Substitutions in a helical minibinder against a thioredoxin family protein

The target is a thioredoxin family protein from Bacillaceae, and the sequence used here may be just one domain of it.

Target sequence: MSIHNIHTTSDLNEFVEKHHVALVYLSKENCSVCHALWPKVEEQLIHYPFISTAYVHLDDAEAVPSQYEVFTVPTILIFVKGREWYRASRFIRMEELQRQFEQLKKA

Starting binder, 76 residues: SNMSLRELWDMLRELFDENYDEFDDEIIRYYYAIRRAVQAADEDEDDEEFEEELYDYMKAFMKEMERQLRKKRRKQ

Predicted structure:
Amino acid sequence: MSIHNIHTTSDLNEFVEKHHVALVYLSKENCSVCHALWPKVEEQLIHYPFISTAYVHLDDAEAVPSQYEVFTVPTILIFVKGREWYRASRFIRMEELQRQFEQLKKA
Amino acid sequence: SNMSLRELWDMLRELFDENYDEFDDEIIRYYYAIRRAVQAADEDEDDEEFEEELYDYMKAFMKEMERQLRKKRRKQ
């Protein structure tokens, strides 16, 4: 599993369009919750290799929040064939996220 | 562990209540999301994994609250 580190809106747009199932993790450097949550998400993703994953560094990608309507971090977005399928913010339960990953197996 | 989930929540709530006017809207919204999660944890006492997740989130969130307070007090 490889994680795509994204620092620009253009690269995020290309990532979302290129991959069949795309998970986007939106984070900032000064976000303690983002850093605590990410290892838990990453561990689950090991079991779902079909999900292409981007870690977005919002400090470098200032247009992403307005373009993707993201108002808080951490935020997880999931796209299927370039269309938004799921989003969650702030406190994200791993059980809920795992249920979403299982549903994506049927997509 | 040194601190229970209830003890950590009490500390977090006190920090929030005492400094409410200094926090931005993002912190305030996150606080209420955690409060809802704590209520859910109280209703499902058998979910140890959820409680551990919540504990980790609360510790990380307290660091964020403290960071914001330090920044605002330095600008005085």

The site on the target has three main parts. One runs from Asn30, Cys31, Ser32 and Val33 along a helix to Lys40. Another is a loop carrying Thr72 and Val73. The third is a loop with Arg90, Phe91 and Arg93, which leads into Met94 and Glu95. The binder faces them with its second and third helices and the connecting loop.

All structures here are models, and every statement about binding rests on a computed assessment of the interface, not an experiment. Each mutant is compared with the parent sequence, the best design up to that point. Substitutions are always in the binder.

Mutant 1. With Leu54Asn, predicted binding is weaker. Leu54, in the third helix, lies against the target's Phe91, and with asparagine there the complex cannot be modelled reliably. A polar amide is probably a poor partner for the aromatic ring, and the leucine stays.

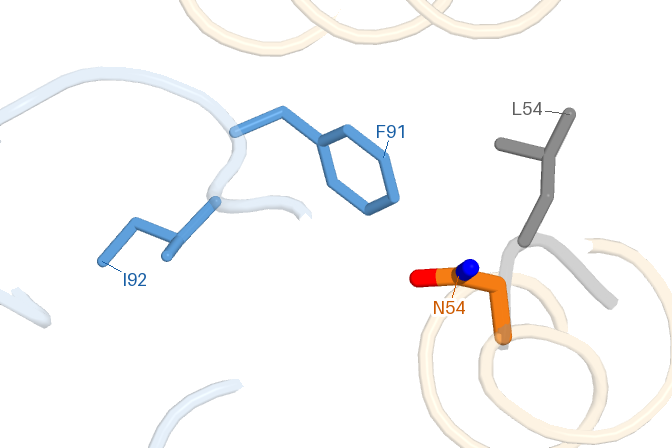
Leu54Asn beside target Phe91 and Ile92, with the old side chain gray, the new one orange and target residues blue, as in all the close-ups. Only one of the repeated predictions is pictured each time, with dashes for its possible hydrogen bonds; some don't hold up in repeat predictions, and the text doesn't count them.

Mutant 2. Glu64Asp raises predicted affinity sharply. Glu64, further along the third helix, hydrogen bonds to the backbone of target Ser32. Aspartate keeps that bond, adds bonds to the Ser32 side chain and Val33 backbone, and nestles against Cys31 and Ser32. Elsewhere, binder Tyr57 gains contact with target Ile92, and binder Lys63 with Ser32. Backbone NH groups at the start of a helix are good partners for a carboxylate, and the shorter side chain seems to reach them better. This mutant becomes the parent sequence.

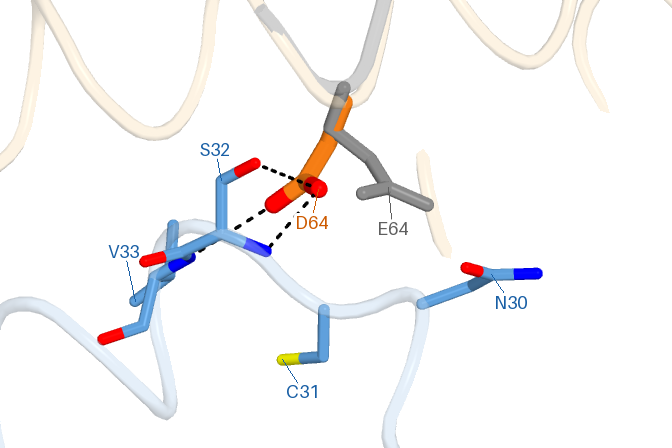
Glu64Asp with target Asn30, Cys31, Ser32 and Val33.

Mutant 3. Phe61Tyr is predicted to be harmful. In the parent sequence Phe61, also in the third helix, rests on target Val33, whereas tyrosine only grazes it. The added hydroxyl may be hard to accommodate near this nonpolar side chain. Phenylalanine is retained.

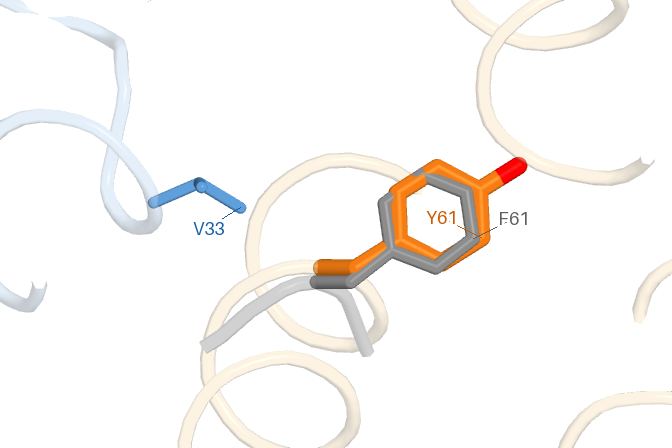
Phe61Tyr next to target Val33.

Mutant 4. Arg29His leaves predicted affinity essentially unchanged. Arg29, in the second helix, holds a positive charge close to the target's Arg90. Histidine, usually neutral, lies against Arg90 instead. Easing the apparent repulsion brings no clear gain, so the substitution is not kept.

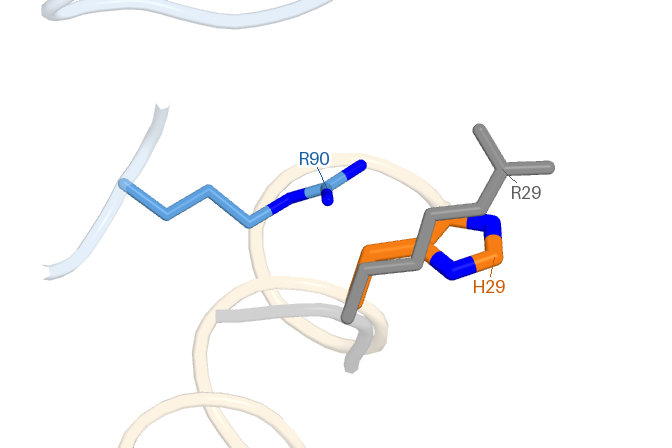
Arg29His next to target Arg90.

Mutant 5. When Tyr57Gly is combined with Phe61Val, predicted binding is much weaker. Tyr57, in the third helix, contacts target Val33, Leu37, Phe91 and Ile92 and hydrogen bonds to the Ile92 backbone, while Phe61 adds to the cover over Val33. The mutant has no dependable binding pose. Removing both rings probably hollows out the interface, and glycine may also loosen the helix, but the effects cannot be separated.

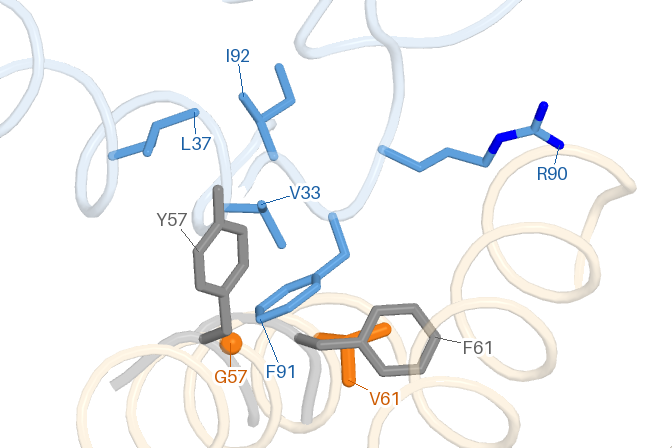
Tyr57Gly and Phe61Val with target Val33, Leu37, Phe91 and Ile92.

Mutant 6. Predicted affinity falls with Ala37Val and Asp47Tyr. In the second helix, valine touches target Phe91 as alanine did. In the binder's loop, Asp47 forms a salt bridge with target Arg93, despite lying near the like-charged Glu95, and tyrosine hardly reaches Arg93. The lost bridge is a plausible cause, though the valine may contribute, and neither substitution is kept.

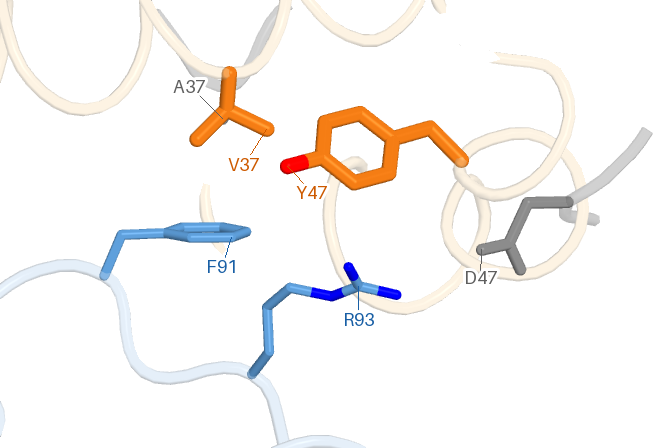
Asp47Tyr and Ala37Val near target Phe91 and Arg93, with the old binder superimposed on the new pose.

Mutant 7. Tyr57His with Asp64Pro is predicted to be very harmful. No reliable pose emerges to replace the parent's, in which Tyr57 spans target Val33 and Phe91 and Asp64 bonds to Ser32 and Val33. Histidine is smaller and more polar than tyrosine, while proline lacks the carboxylate and tends to break helices. Either could account for the loss.

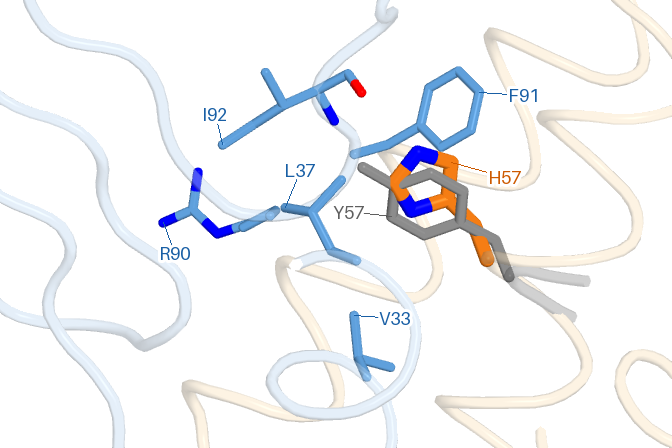
Tyr57His near target Val33, Leu37, Phe91 and Ile92, with the mutant overlaid on the parent's pose.

Mutant 8. Phe61Gln makes predicted binding far weaker. The ring that covered target Val33 gives way to a flexible amide, and the model no longer places the binder with confidence. Together with mutant 3, this suggests that polar groups are unwelcome at position 61.

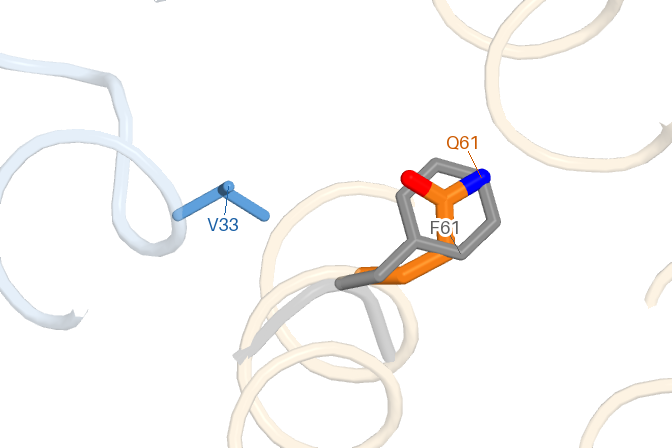
Phe61Gln near target Val33, with the mutant overlaid on the parent's pose.

Mutant 9. With Phe61Leu and Asp64Trp, predicted affinity drops steeply. Leucine makes only marginal contact with target Val33. Tryptophan lies on Cys31 and Val33 and bonds to the Asn30 backbone, but the aspartate's hydrogen bonds to Ser32 and Val33 are gone. Binder Tyr57, Ala60 and Arg67 also lose their packing against target Leu37, Ser32 and Asn30, respectively. The bulky indole may be pushing the helix out of place, although it is not tested alone.

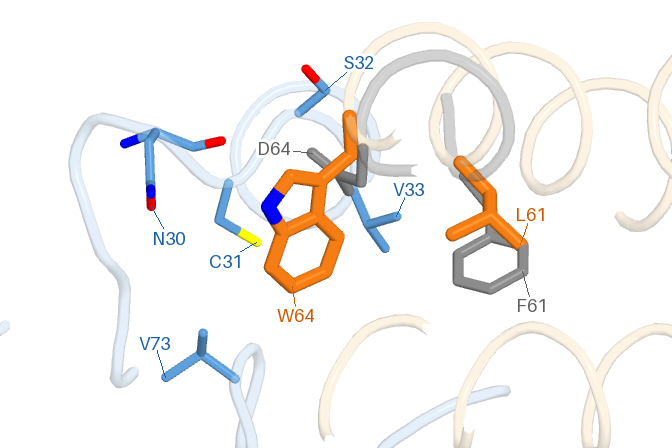
Asp64Trp and Phe61Leu with target Asn30, Cys31, Ser32, Val33 and Val73.

Mutant 10. Arg29Gly and Tyr57Phe together make predicted binding stronger. Glycine removes the positive charge beside target Arg90 and scarcely touches that residue. Phenylalanine gives up the tyrosine's contacts with Leu37 and Ile92, including the hydrogen bond, but stays on Val33 and Phe91 and now meets Arg90. Binder Tyr30 shifts its hydrogen bond from the backbone of target Arg90 to that of Val73, which binder Glu26 releases, and binder Glu53 gains contact with Phe91. The benefit may come from this resettling and cannot be assigned to one substitution. Both enter the parent sequence.

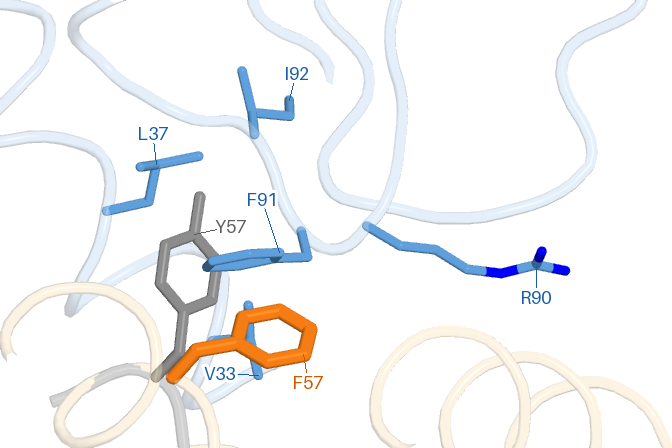
Tyr57Phe with target Val33, Leu37, Arg90, Phe91 and Ile92.

Mutant 11. Predicted affinity rises with Glu26Gln and Tyr30Thr, both in the second helix. Glu26 only brushes target Thr72 and Val73, whereas glutamine lies against both and hydrogen bonds to Thr72 and the Val73 backbone. Threonine surrenders the tyrosine's bond to that backbone and its packing on Val33, and hardly reaches Arg90. Binder Phe61 regains its contact with Val33. An amide can both donate and accept hydrogen bonds, and the smaller neighbor may give it room to do so. The pair is carried forward in the parent sequence.

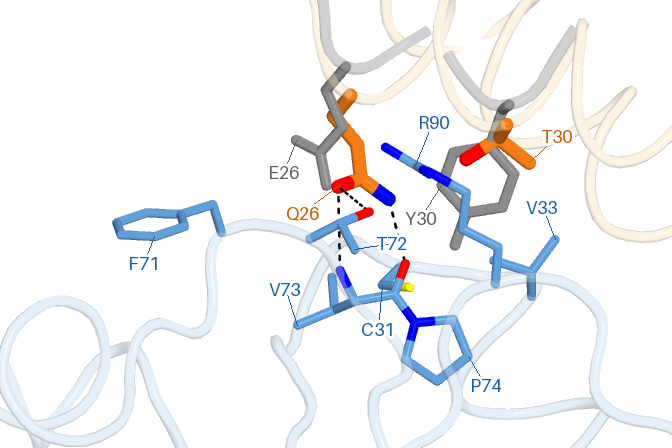
Tyr30Thr and Glu26Gln with target Val33, Thr72, Val73 and Arg90.

Mutant 12. Asp42Arg with Phe61Ala is predicted to be harmless, though no improvement. Position 42, in the second helix, has no lasting contact with the target in either form. Ala61 keeps little of the ring's contact with target Val33, and the salt bridge to target Arg93 passes from binder Asp47 to Glu53. In this background the ring at 61 appears dispensable, so the earlier losses with tyrosine and glutamine may reflect polarity more than size. The parent sequence stands.

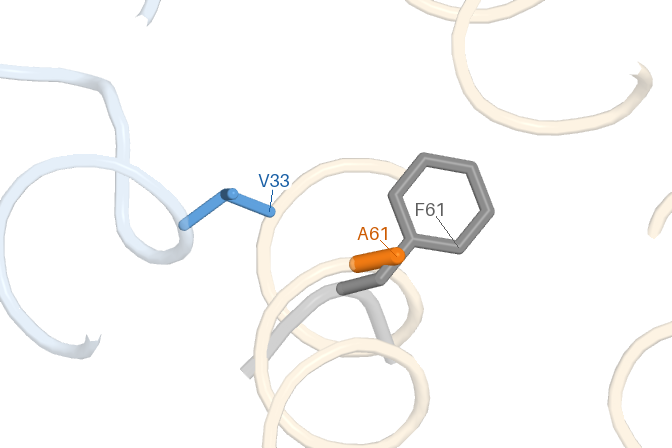
Phe61Ala next to target Val33.

Mutant 13. Predicted binding holds steady with Ala40Glu. Ala40, in the second helix, makes no consistent target contact, and glutamate only skims target Arg93. The opposite charges form no salt bridge, which may be why nothing is gained, and alanine is retained.

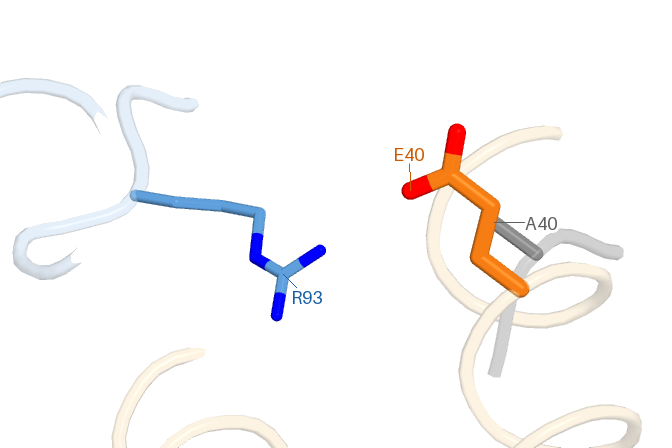
Ala40Glu near target Arg93.

Mutant 14. Ala37Leu with Phe61Ala has little effect on predicted affinity. Leucine contacts target Phe91 just as alanine does, and Ala61 again largely lets go of Val33. Binder Glu53 gains a salt bridge to target Arg93 but loses packing on Met94, binder Ala33 comes away from Arg90, and binder Glu49 approaches the like-charged Glu95. These shifts may offset one another, and the pair is not adopted.

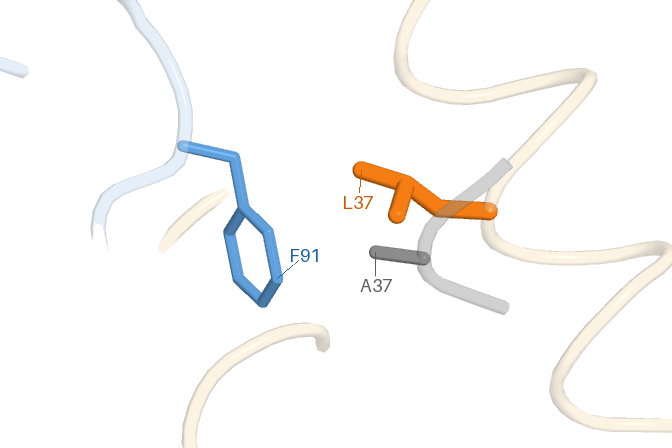
Ala37Leu next to target Phe91.

Mutant 15. Glu53Ala and Ala60Gly are predicted to do great harm. In the parent sequence Glu53 lies against target Phe91 and Met94 and bonds to the Met94 backbone, while Ala60 fits against Ser32 and Val33. The mutant yields no trustworthy pose. Trimming both side chains removes support at two separate points on the third helix, and glycine may destabilize it, but their shares of the loss are unknown.

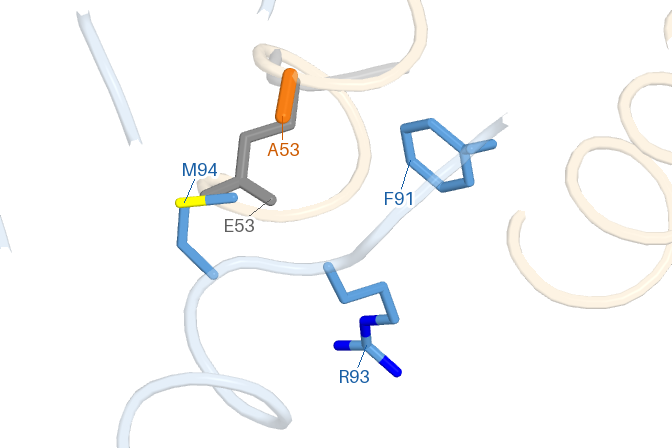
Glu53Ala near target Phe91, Arg93 and Met94, with the mutant overlaid on the parent's pose.

Mutant 16. With Glu53Asp and Lys63Ala, predicted binding is about the same. Aspartate loses the glutamate's contacts with target Met94, but remains on Phe91 and forms a salt bridge with Lys40. Ala63 retains only a trace of the lysine's contact with target Ser32. The new bridge may compensate, suggesting that an acid at 53 can serve more than one partner. The parent sequence is unchanged.

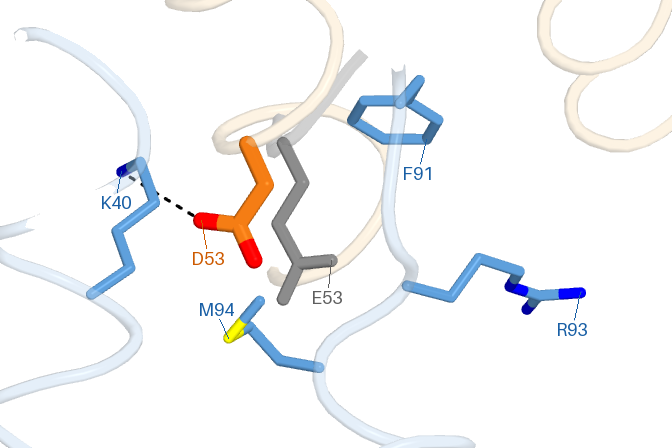
Glu53Asp with target Lys40, Phe91, Arg93 and Met94.

Mutant 17. Phe61Val with Asp64Phe lowers predicted affinity greatly, and the binder's placement becomes uncertain. Valine offers less surface to target Val33, and phenylalanine cannot make the aspartate's hydrogen bonds to Ser32 and Val33. Since even alanine is tolerated at 61 in mutants 12 and 14, position 64 is the likelier cause, though it is not isolated here.

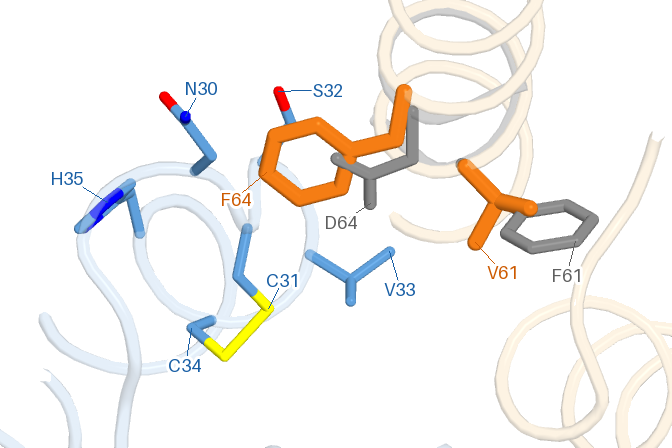
Asp64Phe and Phe61Val near target Asn30 through His35, with the mutant overlaid on the parent's pose.

The best design overall is mutant 11, which carries Glu26Gln, Arg29Gly, Tyr30Thr, Tyr57Phe and Glu64Asp. Its interface is modelled with confidence, and its predicted binding is far stronger than that of the starting binder.

Final sequence: SNMSLRELWDMLRELFDENYDEFDDQIIGTYYAIRRAVQAADEDEDDEEFEEELYDFMKAFMKDMERQLRKKRRKQ

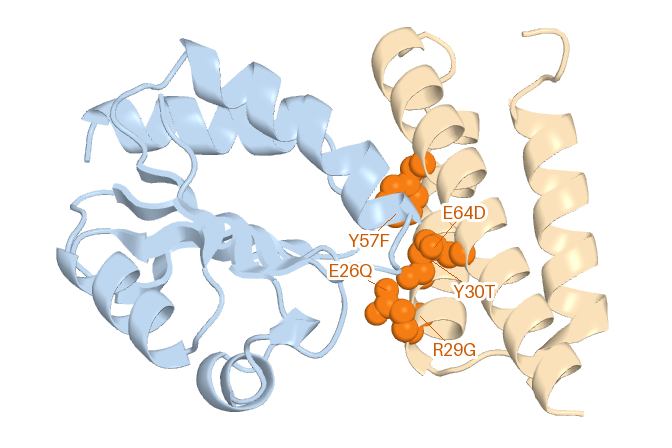
The final complex, with the target pale blue, the binder pale orange and the side chains that differ from the start shown as orange spheres.

For this target, the predictions most clearly favor a short carboxylate at binder position 64, bonding to target Ser32 and the Val33 backbone. Every mutant with proline or an aromatic residue there fares much worse, though each has a second substitution. They also favor a nonpolar surface over target Val33 and Phe91, built from Leu54, Phe57 and Ala60 with Phe50 and Ala37 alongside. Position 61 accepts phenylalanine or, in the later background, alanine.

Around that core, the predictions favor Gln26 paired with a small residue at 30 to engage target Thr72 and Val73. They support keeping acidic residues at 47 and 53, near target Arg93, Met94 and Lys40, while added charge at 40 or added bulk at 37 shows no advantage. The things to avoid are polar side chains at 54 and 61, loss of the carboxylate at 64, and paired truncations that put glycine on the binding face of the third helix.